# Designing a minibinder against a bacterial COQ10 START domain protein

A cysteine perched in a loop between two strands marks one side of this binding site. The other side is a helical surface bearing a phenylalanine and several leucines. The target is a bacterial coenzyme Q-binding protein COQ10 START domain-containing protein, and the binder is an 84-residue minibinder with three helices.

Target sequence: MRRLATCESLIAAPTSAVMAVIGDLERHWELLGPLVTVARLERDTNGHPVGAELVVRGPCGSRRRVRTRVESVDARSLVGLAVAGRSGAPTRVRVRWRVEPAPSPGTTRVQLEIAAVELRAFDRTLVLLGGRRLLQRIAAHAVAALAATVDADEGARNPRAVTPRARRWR

Starting binder: MSLRDAFKRFLRLFKRVADVLAANDEDVDPALARELQRAHRNFLRRLRRHLRAEPGSPAAREGREAMRGYAHLIEHGVDPFDLN

Predicted structure:
């Protein structure tokens, strides 16, 4: 099984506005809270963020450290690779954001997908215990937080406009 | 069944499932997976009950010890207790 979680939504904003939020790597991983804390941003030699160290909260106060890095960014997508566990054969999960224009003018369809590239037996066992549900909750929150952030940014740039509400597709 | 016994049962089943998955790229027997899931839910139910006990009580202290053991398992993937 490769897909662990997916969430889609419609956002009443152009794709460039949506991608501006997704691609703002200073704030990108903050979209994932409240179950995820950004412990630190990882930066290249020029000081630009390229990844983050995250703490993911699970049941009963359990916490897991995950390192993530951006693999690619273009006008319509951002792909990150998250790594957890010991260095020899770590678990690797790919996180993919995709945006595309929706049929309604000025509207963007957003998809967030979390897929396993490699799962250690330990992490496959955790998936059996509800790890998929946890990831789905994180994905749903991230998409909702994106919509809220885009609405706030568009409202600040255009204060006379009615701030649109995001719509969820299934 | 005590909280410690519930945790030990959960951990034994966790290790068994993890060992099967490590040795085989296929899914585990559904019956074994359900046993693990039940043991996990039972442990968590008992843990929550202990954590709600009077602060400072032996039950609450036992609950915090079990909670730390569970968190250690999740964080590090190692047995926080020697069961053998």
């Amino acid at each position: 099984m490769r897909r662990l979680a997916t969430c889609e939504s419609l956002i009443a904003a152009p794709t460039s506005a949506v991608m501006a939020v997704i691609g703002d790597l200073e704030r990108h991983w903050e979209l994932l809270g409240p179950l995820v804390t950004v412990a630190r941003l990882e930066r290249d030699t020029n000081g630009h963020p390229v990844g983050a160290e995250l703490v993911v909260r699970g049941p009963c106060g359990s916490r897991r450290r995950v390192r993530t890095r951006v693999e690619s960014v273009d006008a319509r997508s951002l792909v990150g690779l998250a790594v957890a566990g010991r260095s020899g054969a770590p678990t690797r999960v790919r996180v993919r954001w995709r945006v595309e224009p929706a049929p309604s003018p000025g509207t963007t369809r957003v998809q967030l997908e979390i897929a396993a590239v490699e799962l250690r037996a330990f992490d496959r066992t955790l998936v059996l215990l509800g790890g998929r549900r946890l990831l789905q909750r994180i994905a749903a929150h991230a998409v909702a937080a994106l919509a809220a952030t885009v609405d706030a940014d568009e409202g600040a740039r255009n204060p006379r406009a009615v701030t649109p509400r995001a719509r969820r597709w299934r | 069944m005590s909280l410690r016994d519930a945790f030990k049962r959960f951990l034994r089943l966790f290790k068994r499932v993890a060992d099967v998955l490590a040795a085989n790229d296929e899914d585990v027997d559904p019956a074994l997976a359900r046993e693990l899931q039940r043991a996990h839910r039972n442990f968590l139910r008992r843990l929550r009950r202990h954590l709600r006990a009077e602060p400072g009580s032996p039950a609450a202290r036992e609950g915090r010890e079990a909670m730390r053991g569970y968190a250690h398992l999740i964080e590090h993937g190692v047995d926080p207790f020697d069961l053998n």

Every structure and every effect on binding described here comes from computation, not from experiment. Each trial makes substitutions in the binder and is compared with the baseline, the best design up to that point.

## 1. V17A

Val17, in the binder's first helix, rests against target Thr125. Replacing it with alanine is strongly disfavored by the calculation. The variant has no reliably modelled binding mode. Alanine lacks valine's two methyl branches, so it probably leaves a gap beside the threonine.

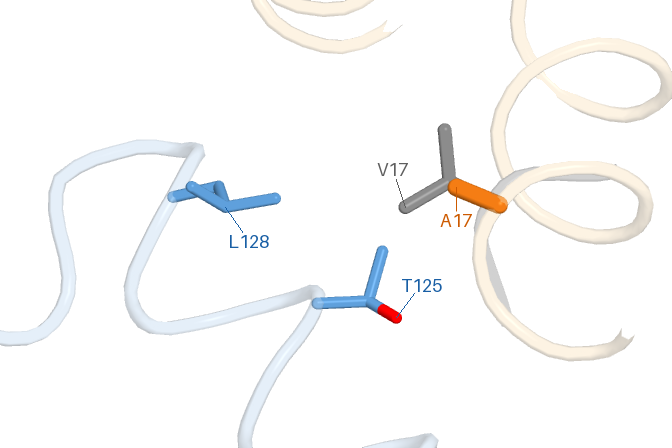
V17A in the baseline pose near target Thr125 and Leu128, with the old side chain gray, the new one orange and the target blue. These views use one predicted model apiece and draw its polar contacts as dashes; only those that persist from model to model count as bonds in the text.

## 2. A22N and I74F

Binder Ala22, in helix 1, grazes target Ala121 and Arg124, while Ile74, in helix 3, lies against target Ser62 and Arg64. The double variant is predicted to bind much more weakly.

The binder docks differently, with Asn22 touching Ser62 and hydrogen bonding to the backbone of Gly61 and Arg63, and Phe74 meeting Pro59 and Leu129. New hydrogen bonds are no guarantee of a better interface when the original arrangement is lost.

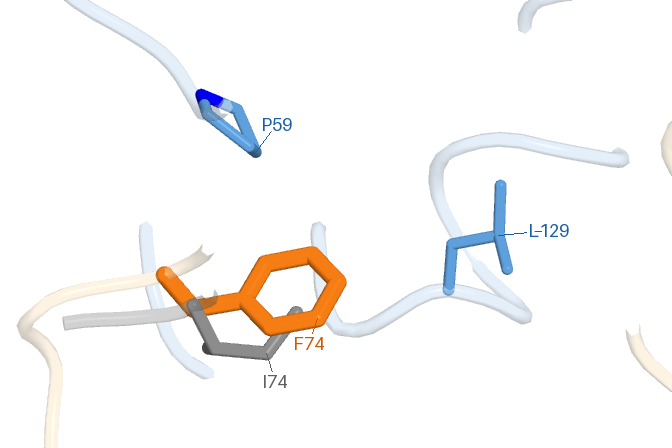
I74F with target Pro59 and Leu129, the old binder overlaid on the new pose.

## 3. F14N and Q37I

Phe14, in binder helix 1, spans target Phe122, Thr125, Leu126 and Leu129. Gln37, in helix 2, hydrogen bonds to the backbone of target Leu128. The predicted effect of replacing both is sharply negative.

No dependable complex emerges. Asparagine is small and polar for such a greasy patch, and isoleucine's side chain cannot hydrogen bond, so either could be responsible.

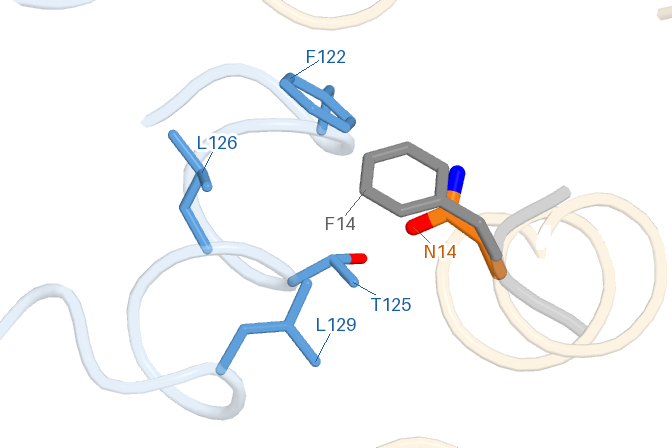
F14N with target Phe122, Thr125, Leu126 and Leu129.

## 4. L73K

Leu73, in binder helix 3, just brushes target Phe122. Lysine here is computed to be highly unfavorable, and the binder's placement becomes uncertain. The likely problem is a charge beside an aromatic, nonpolar surface, although leucine may also support the binder's own core.

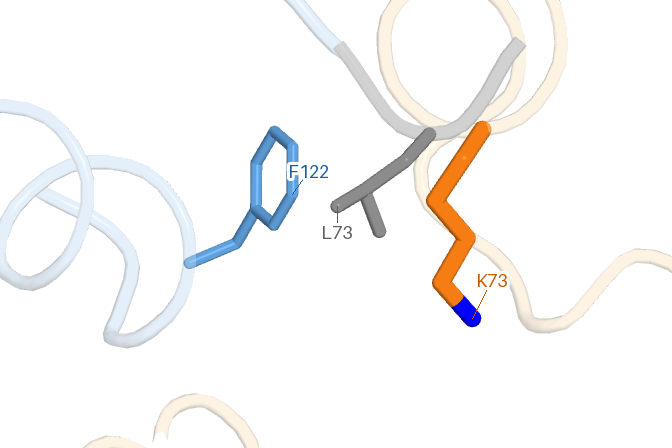
L73K in the baseline pose beside target Phe122.

## 5. Y70L and I74R

Both positions lie in binder helix 3, where Tyr70 covers target Pro59 and Cys60, and Ile74 meets Ser62 and Arg64. Together the substitutions are predicted to weaken binding greatly.

The model settles on no trustworthy pose. Leucine gives up the flat ring that suits proline, and arginine would bring positive charge toward target Arg63 and Arg64. The trial cannot separate these costs.

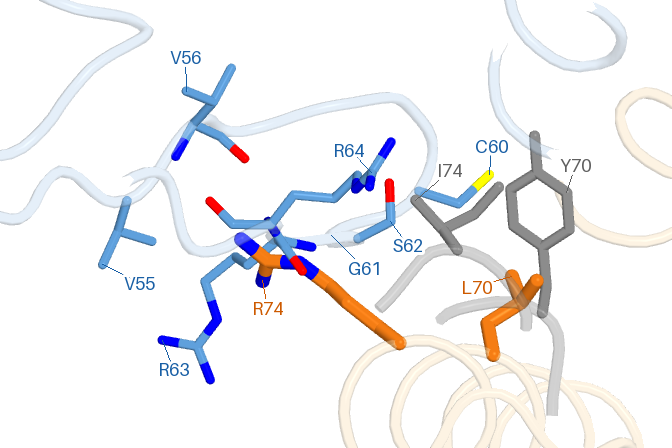
I74R and Y70L in the baseline pose near target residues including Cys60, Ser62, Arg63 and Arg64.

## 6. N24E

Asn24 sits in the loop after binder helix 1 and makes no consistent contact with the target. The calculation heavily disfavors glutamate here.

Glu24 also stays clear of the target, yet the pose shifts. The contacts do not explain the loss. Asparagine adopts backbone angles that most residues find costly, so it may help shape this loop.

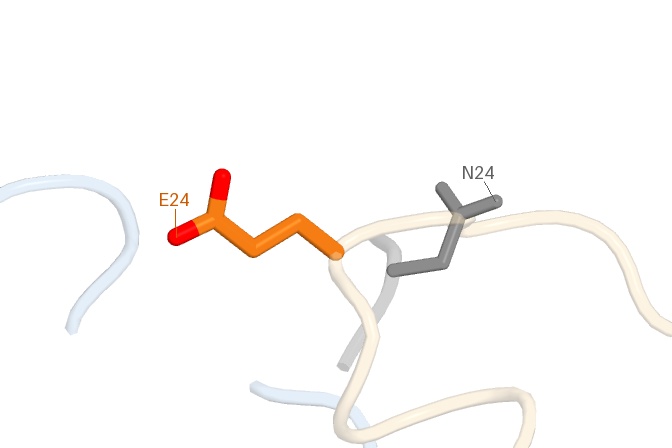
N24E, with the old binder overlaid on the new pose and no target residue near enough to draw.

## 7. E75R

Glu75, in binder helix 3, lies against target Arg63. The arginine variant is predicted to bind far more weakly, and its docking cannot be modelled with confidence. Reversing the charge next to two target arginines plausibly turns attraction into repulsion.

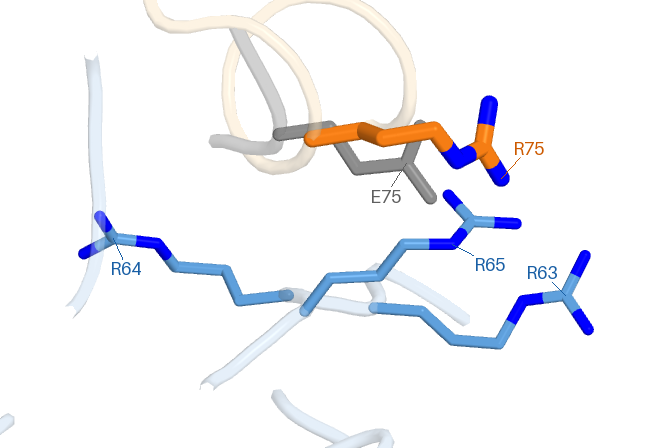
E75R in the baseline pose near target Arg63, Arg64 and Arg65.

## 8. L47F and Y70W

Binder Leu47, in helix 2, and Tyr70 both touch target Cys60, and the tyrosine also reaches Pro59. This pair is computed to be very unfavorable.

No clear binding mode remains. Both side chains grow around the same small loop, so crowding is a reasonable guess, though neither can be singled out.

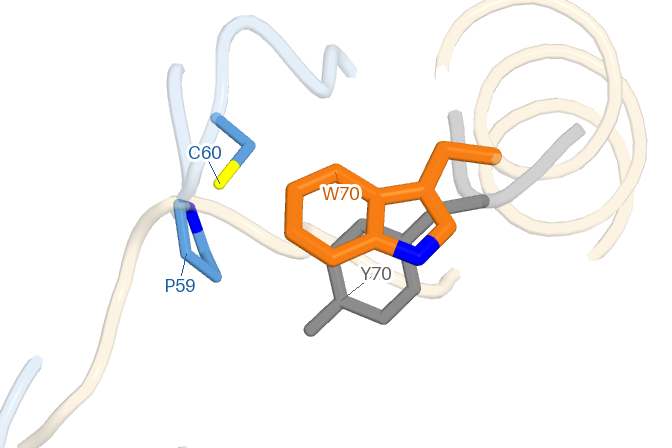
Y70W in the baseline pose with target Pro59 and Cys60.

## 9. F14M and A71D

Binder Phe14 lies on target Phe122, Thr125, Leu126 and Leu129, and Ala71, in helix 3, touches target Ser62. The predicted effect is essentially neutral, so the baseline stays.

Met14 keeps these neighbors except Leu126. Asp71 forms a salt bridge with target Arg63 and hydrogen bonds to its backbone. Elsewhere, binder Asp25 gains a backbone hydrogen bond to target Arg124, and binder Met67 reaches Ser62. The gains may offset poorer packing at position 14, or both substitutions may simply be tolerated.

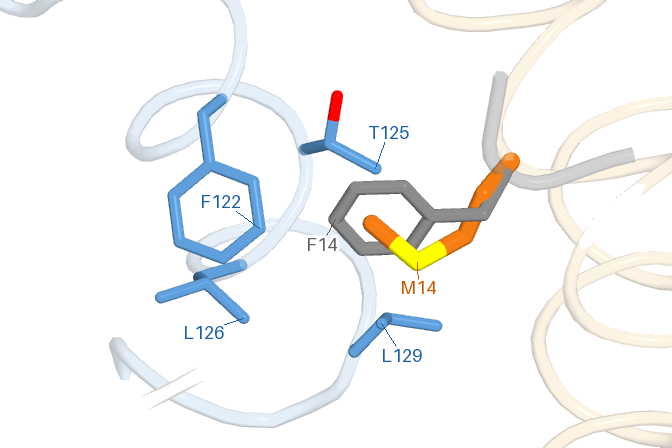
F14M with target Phe122, Thr125, Leu126 and Leu129.

## 10. A66L

Ala66, in binder helix 3, has no lasting contact with the target. Leucine is favored by the calculation, and this variant becomes the baseline.

Leu66 does not engage the target either, although binder Asp25 gains a backbone hydrogen bond to target Arg124. The benefit appears indirect, perhaps arising from better packing among the binder's helices.

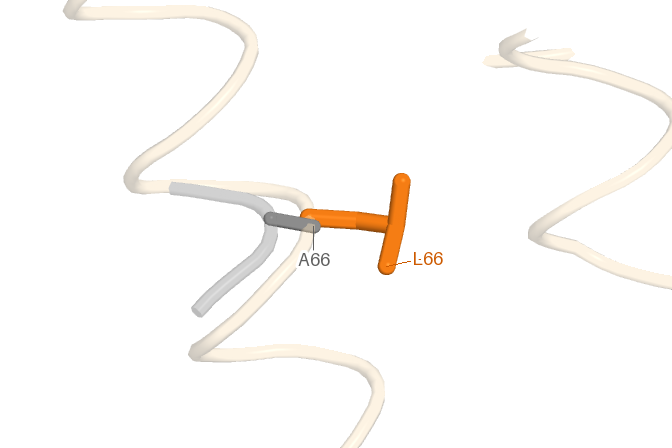
A66L, with no target residue close enough to show.

## 11. L36M and Q37M

In binder helix 2, Leu36 touches target Leu129, and Gln37 hydrogen bonds to the backbone of target Leu128. The two methionines are predicted to weaken binding substantially.

Met36 reaches Thr125, Leu128 and Leu129, and Met37 lies against both leucines. Binder Leu47 and Ile74 pick up contacts with target Cys60 and Arg64, respectively. However, the Gln37 and Asp25 hydrogen bonds disappear, as does binder Glu75's contact with target Ser62. Broader nonpolar contact apparently cannot make up for these losses.

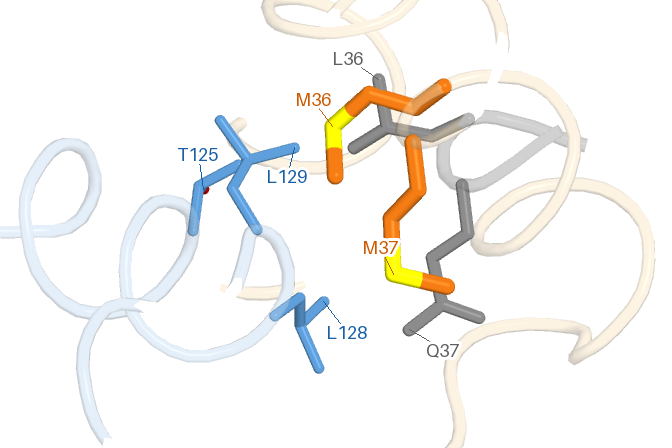
L36M and Q37M with target Thr125, Leu128 and Leu129.

## 12. H40G and I74E

His40, in binder helix 2, rests on target Leu129, and Ile74 now meets target Pro59 and Ser62. The predicted effect is strongly negative, with no credible pose.

Glycine removes a side chain and tends to destabilize helices, while glutamate puts a charge where isoleucine lay against proline. Either could account for the result.

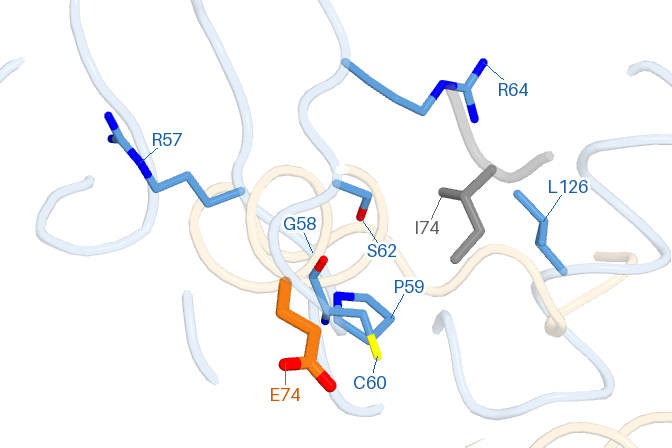
I74E in the baseline pose among target residues including Pro59, Ser62 and Arg64.

## 13. L21E

Leu21, in binder helix 1, lies across target Ala121, Arg124 and Thr125 and makes a backbone hydrogen bond to Arg124. Glutamate is computed to be markedly unfavorable.

Glu21 keeps both interactions with Arg124 and hydrogen bonds to Thr125 and its backbone. But the Ala121 contact goes, binder Val17 loses Thr125, and the Asp25 hydrogen bond breaks. The new bonds probably cannot repay the lost packing and the cost of stripping water from a carboxylate.

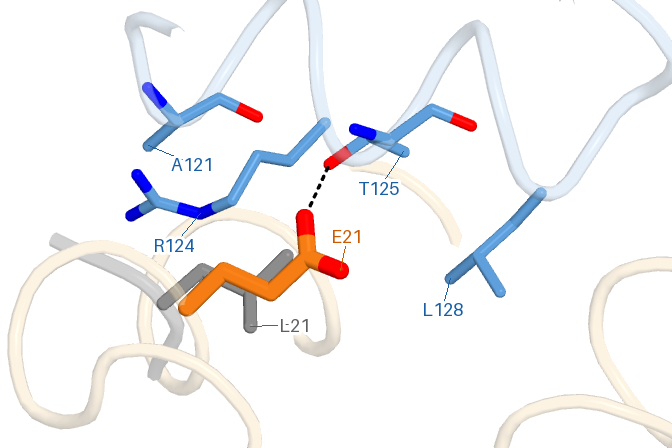
L21E with target Ala121, Arg124, Thr125 and Leu128.

## 14. L44T and A71V

Binder Leu44, in helix 2, skims target Cys60, and Ala71 touches target Ser62. The variant is predicted to bind considerably more weakly.

It adopts another pose, in which neither new residue holds a contact with the target. Threonine and valine both branch close to the backbone, which suits helices less well, and either may disturb the surface facing the cysteine loop.

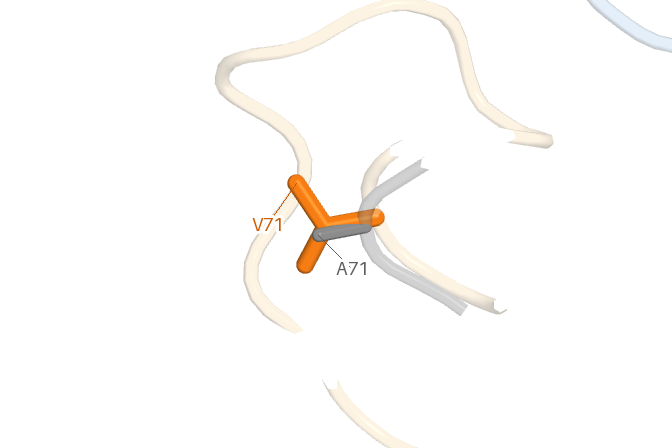
A71V, with the old binder overlaid on the new pose and no target residue in range.

## 15. A18E and L73F

Ala18, in binder helix 1, lightly touches target Ala121 and Thr125, while Leu73 now lies against target Phe122. The pair is predicted to strengthen binding, and both substitutions enter the baseline.

Glu18 extends along Ala121 and Phe122, and Phe73 keeps the Phe122 contact. Glutamate's carbon stem may supply packing while its charge stays exposed. An aromatic partner may also suit Phe122, consistent with the poor prediction for lysine at position 73. Neither substitution is tested alone, so the credit cannot be divided.

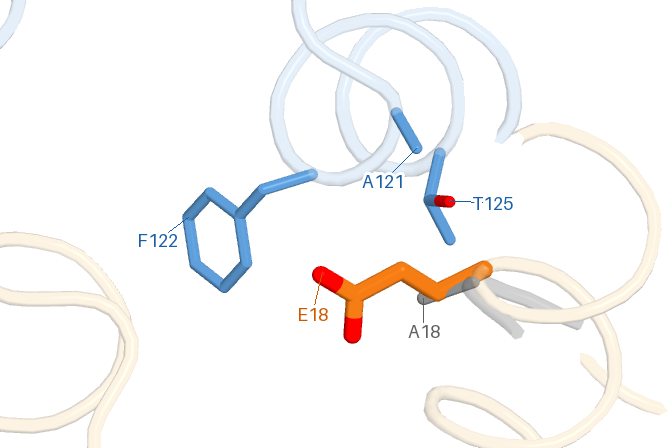
A18E with target Ala121, Phe122 and Thr125.

## 16. A31D and P80A

Neither binder Ala31, in helix 2, nor Pro80, in the loop after helix 3, maintains a target contact. The predicted effect is positive, and both substitutions are carried forward.

The new residues also stay off the target, so the contacts offer no explanation. Aspartate often stabilizes the start of a helix, which is one possibility.

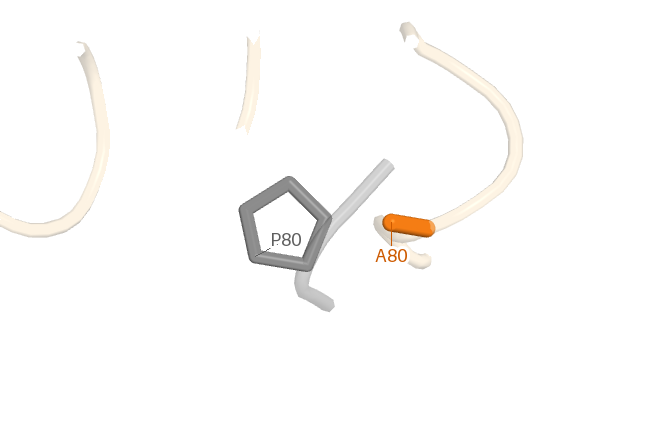
P80A, with no target residue nearby to draw.

## 17. Y70H

Binder Tyr70 covers target Pro59 and Cys60. Histidine is strongly disfavored by the calculation, and the complex is no longer reliably modelled.

This trial isolates position 70. Histidine's smaller, more polar ring probably covers the loop poorly. The earlier leucine and tryptophan variants, though paired with other substitutions, also fit a preference for tyrosine's size and shape.

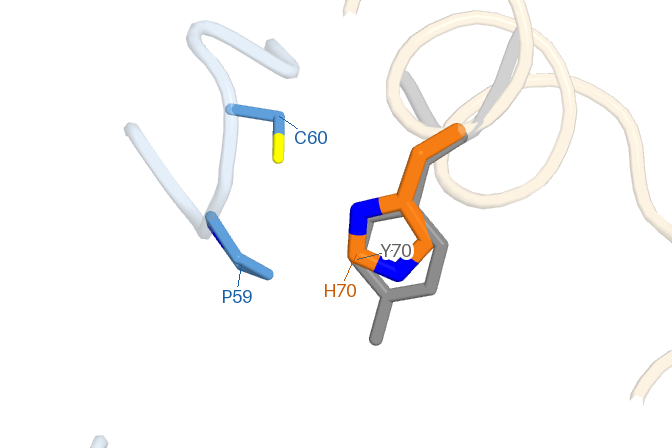
Y70H in the baseline pose with target Pro59 and Cys60.

## 18. F14L

Binder Phe14 contacts target Phe122, Thr125, Leu126 and Leu129. Leucine is predicted to weaken binding severely.

Leu14 reaches only Phe122 and Thr125, while binder Val17 loses target Thr125 and Ile74 loses target Arg64. Hydrophobicity alone seems insufficient. The longer methionine, tolerated alongside A71D, still touched Leu129, which suggests that reach matters.

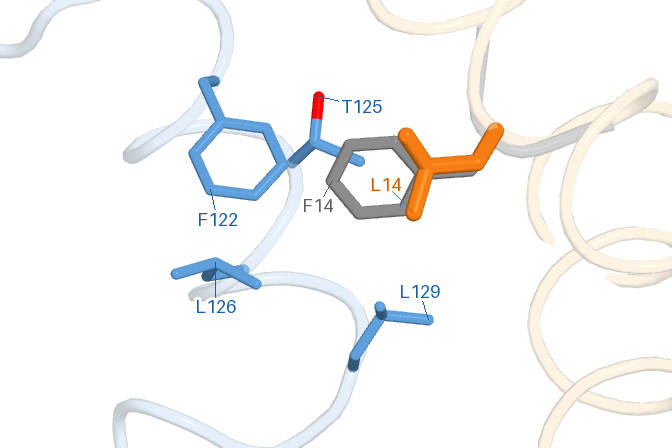
F14L with target Phe122, Thr125, Leu126 and Leu129.

## What this target wants from a binder

The best design comes from trial 16 and carries A18E, A31D, A66L, L73F and P80A. It is predicted to bind much more tightly than the starting design, with a confidently modelled interface.

Final binder: MSLRDAFKRFLRLFKRVEDVLAANDEDVDPDLARELQRAHRNFLRRLRRHLRAEPGSPAAREGRELMRGYAHFIEHGVDAFDLN

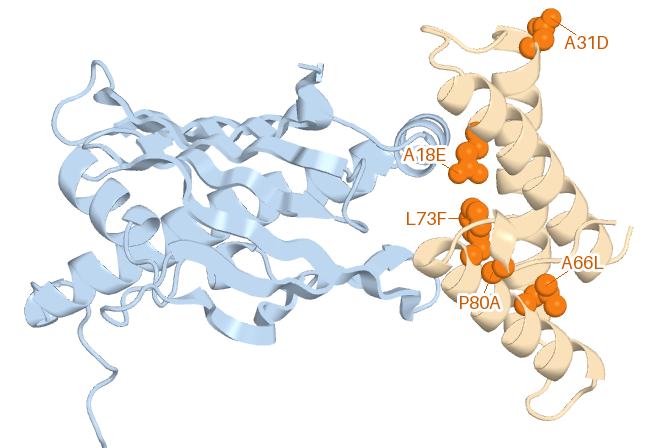
The final complex, with the target pale blue, the binder pale orange and the side chains that differ from the start as orange spheres.

On the target's helical surface, the predictions favor well-fitted nonpolar side chains. Binder Phe14 spans the patch from Phe122 to Leu129, Val17 and Leu21 cover Thr125, and Phe10, Leu36 and His40 gather around Leu129. The combination of Glu18 and Phe73 beside Phe122 is also favored. The better designs keep hydrogen bonds at the margins, from binder Gln37 to target Leu128 and from the backbone of Leu21 and Asp25 to Arg124.

At the cysteine loop and its strands, the predictions favor tyrosine at binder position 70 over Pro59 and Cys60, with Met67 alongside, and an acidic residue at 75 near Arg63. Position 71 takes alanine or, together with F14M, aspartate. Isoleucine remains the choice at 74, although every alternative came with a second substitution.

The calculations argue against shortening the side chains at 14 and 17, placing glutamate at 21, introducing positive charge at 73 or 75, and replacing Tyr70. Residues away from the target also deserve attention: the predictions favor keeping Asn24, and they favor Leu66 and the pairing of Asp31 with Ala80.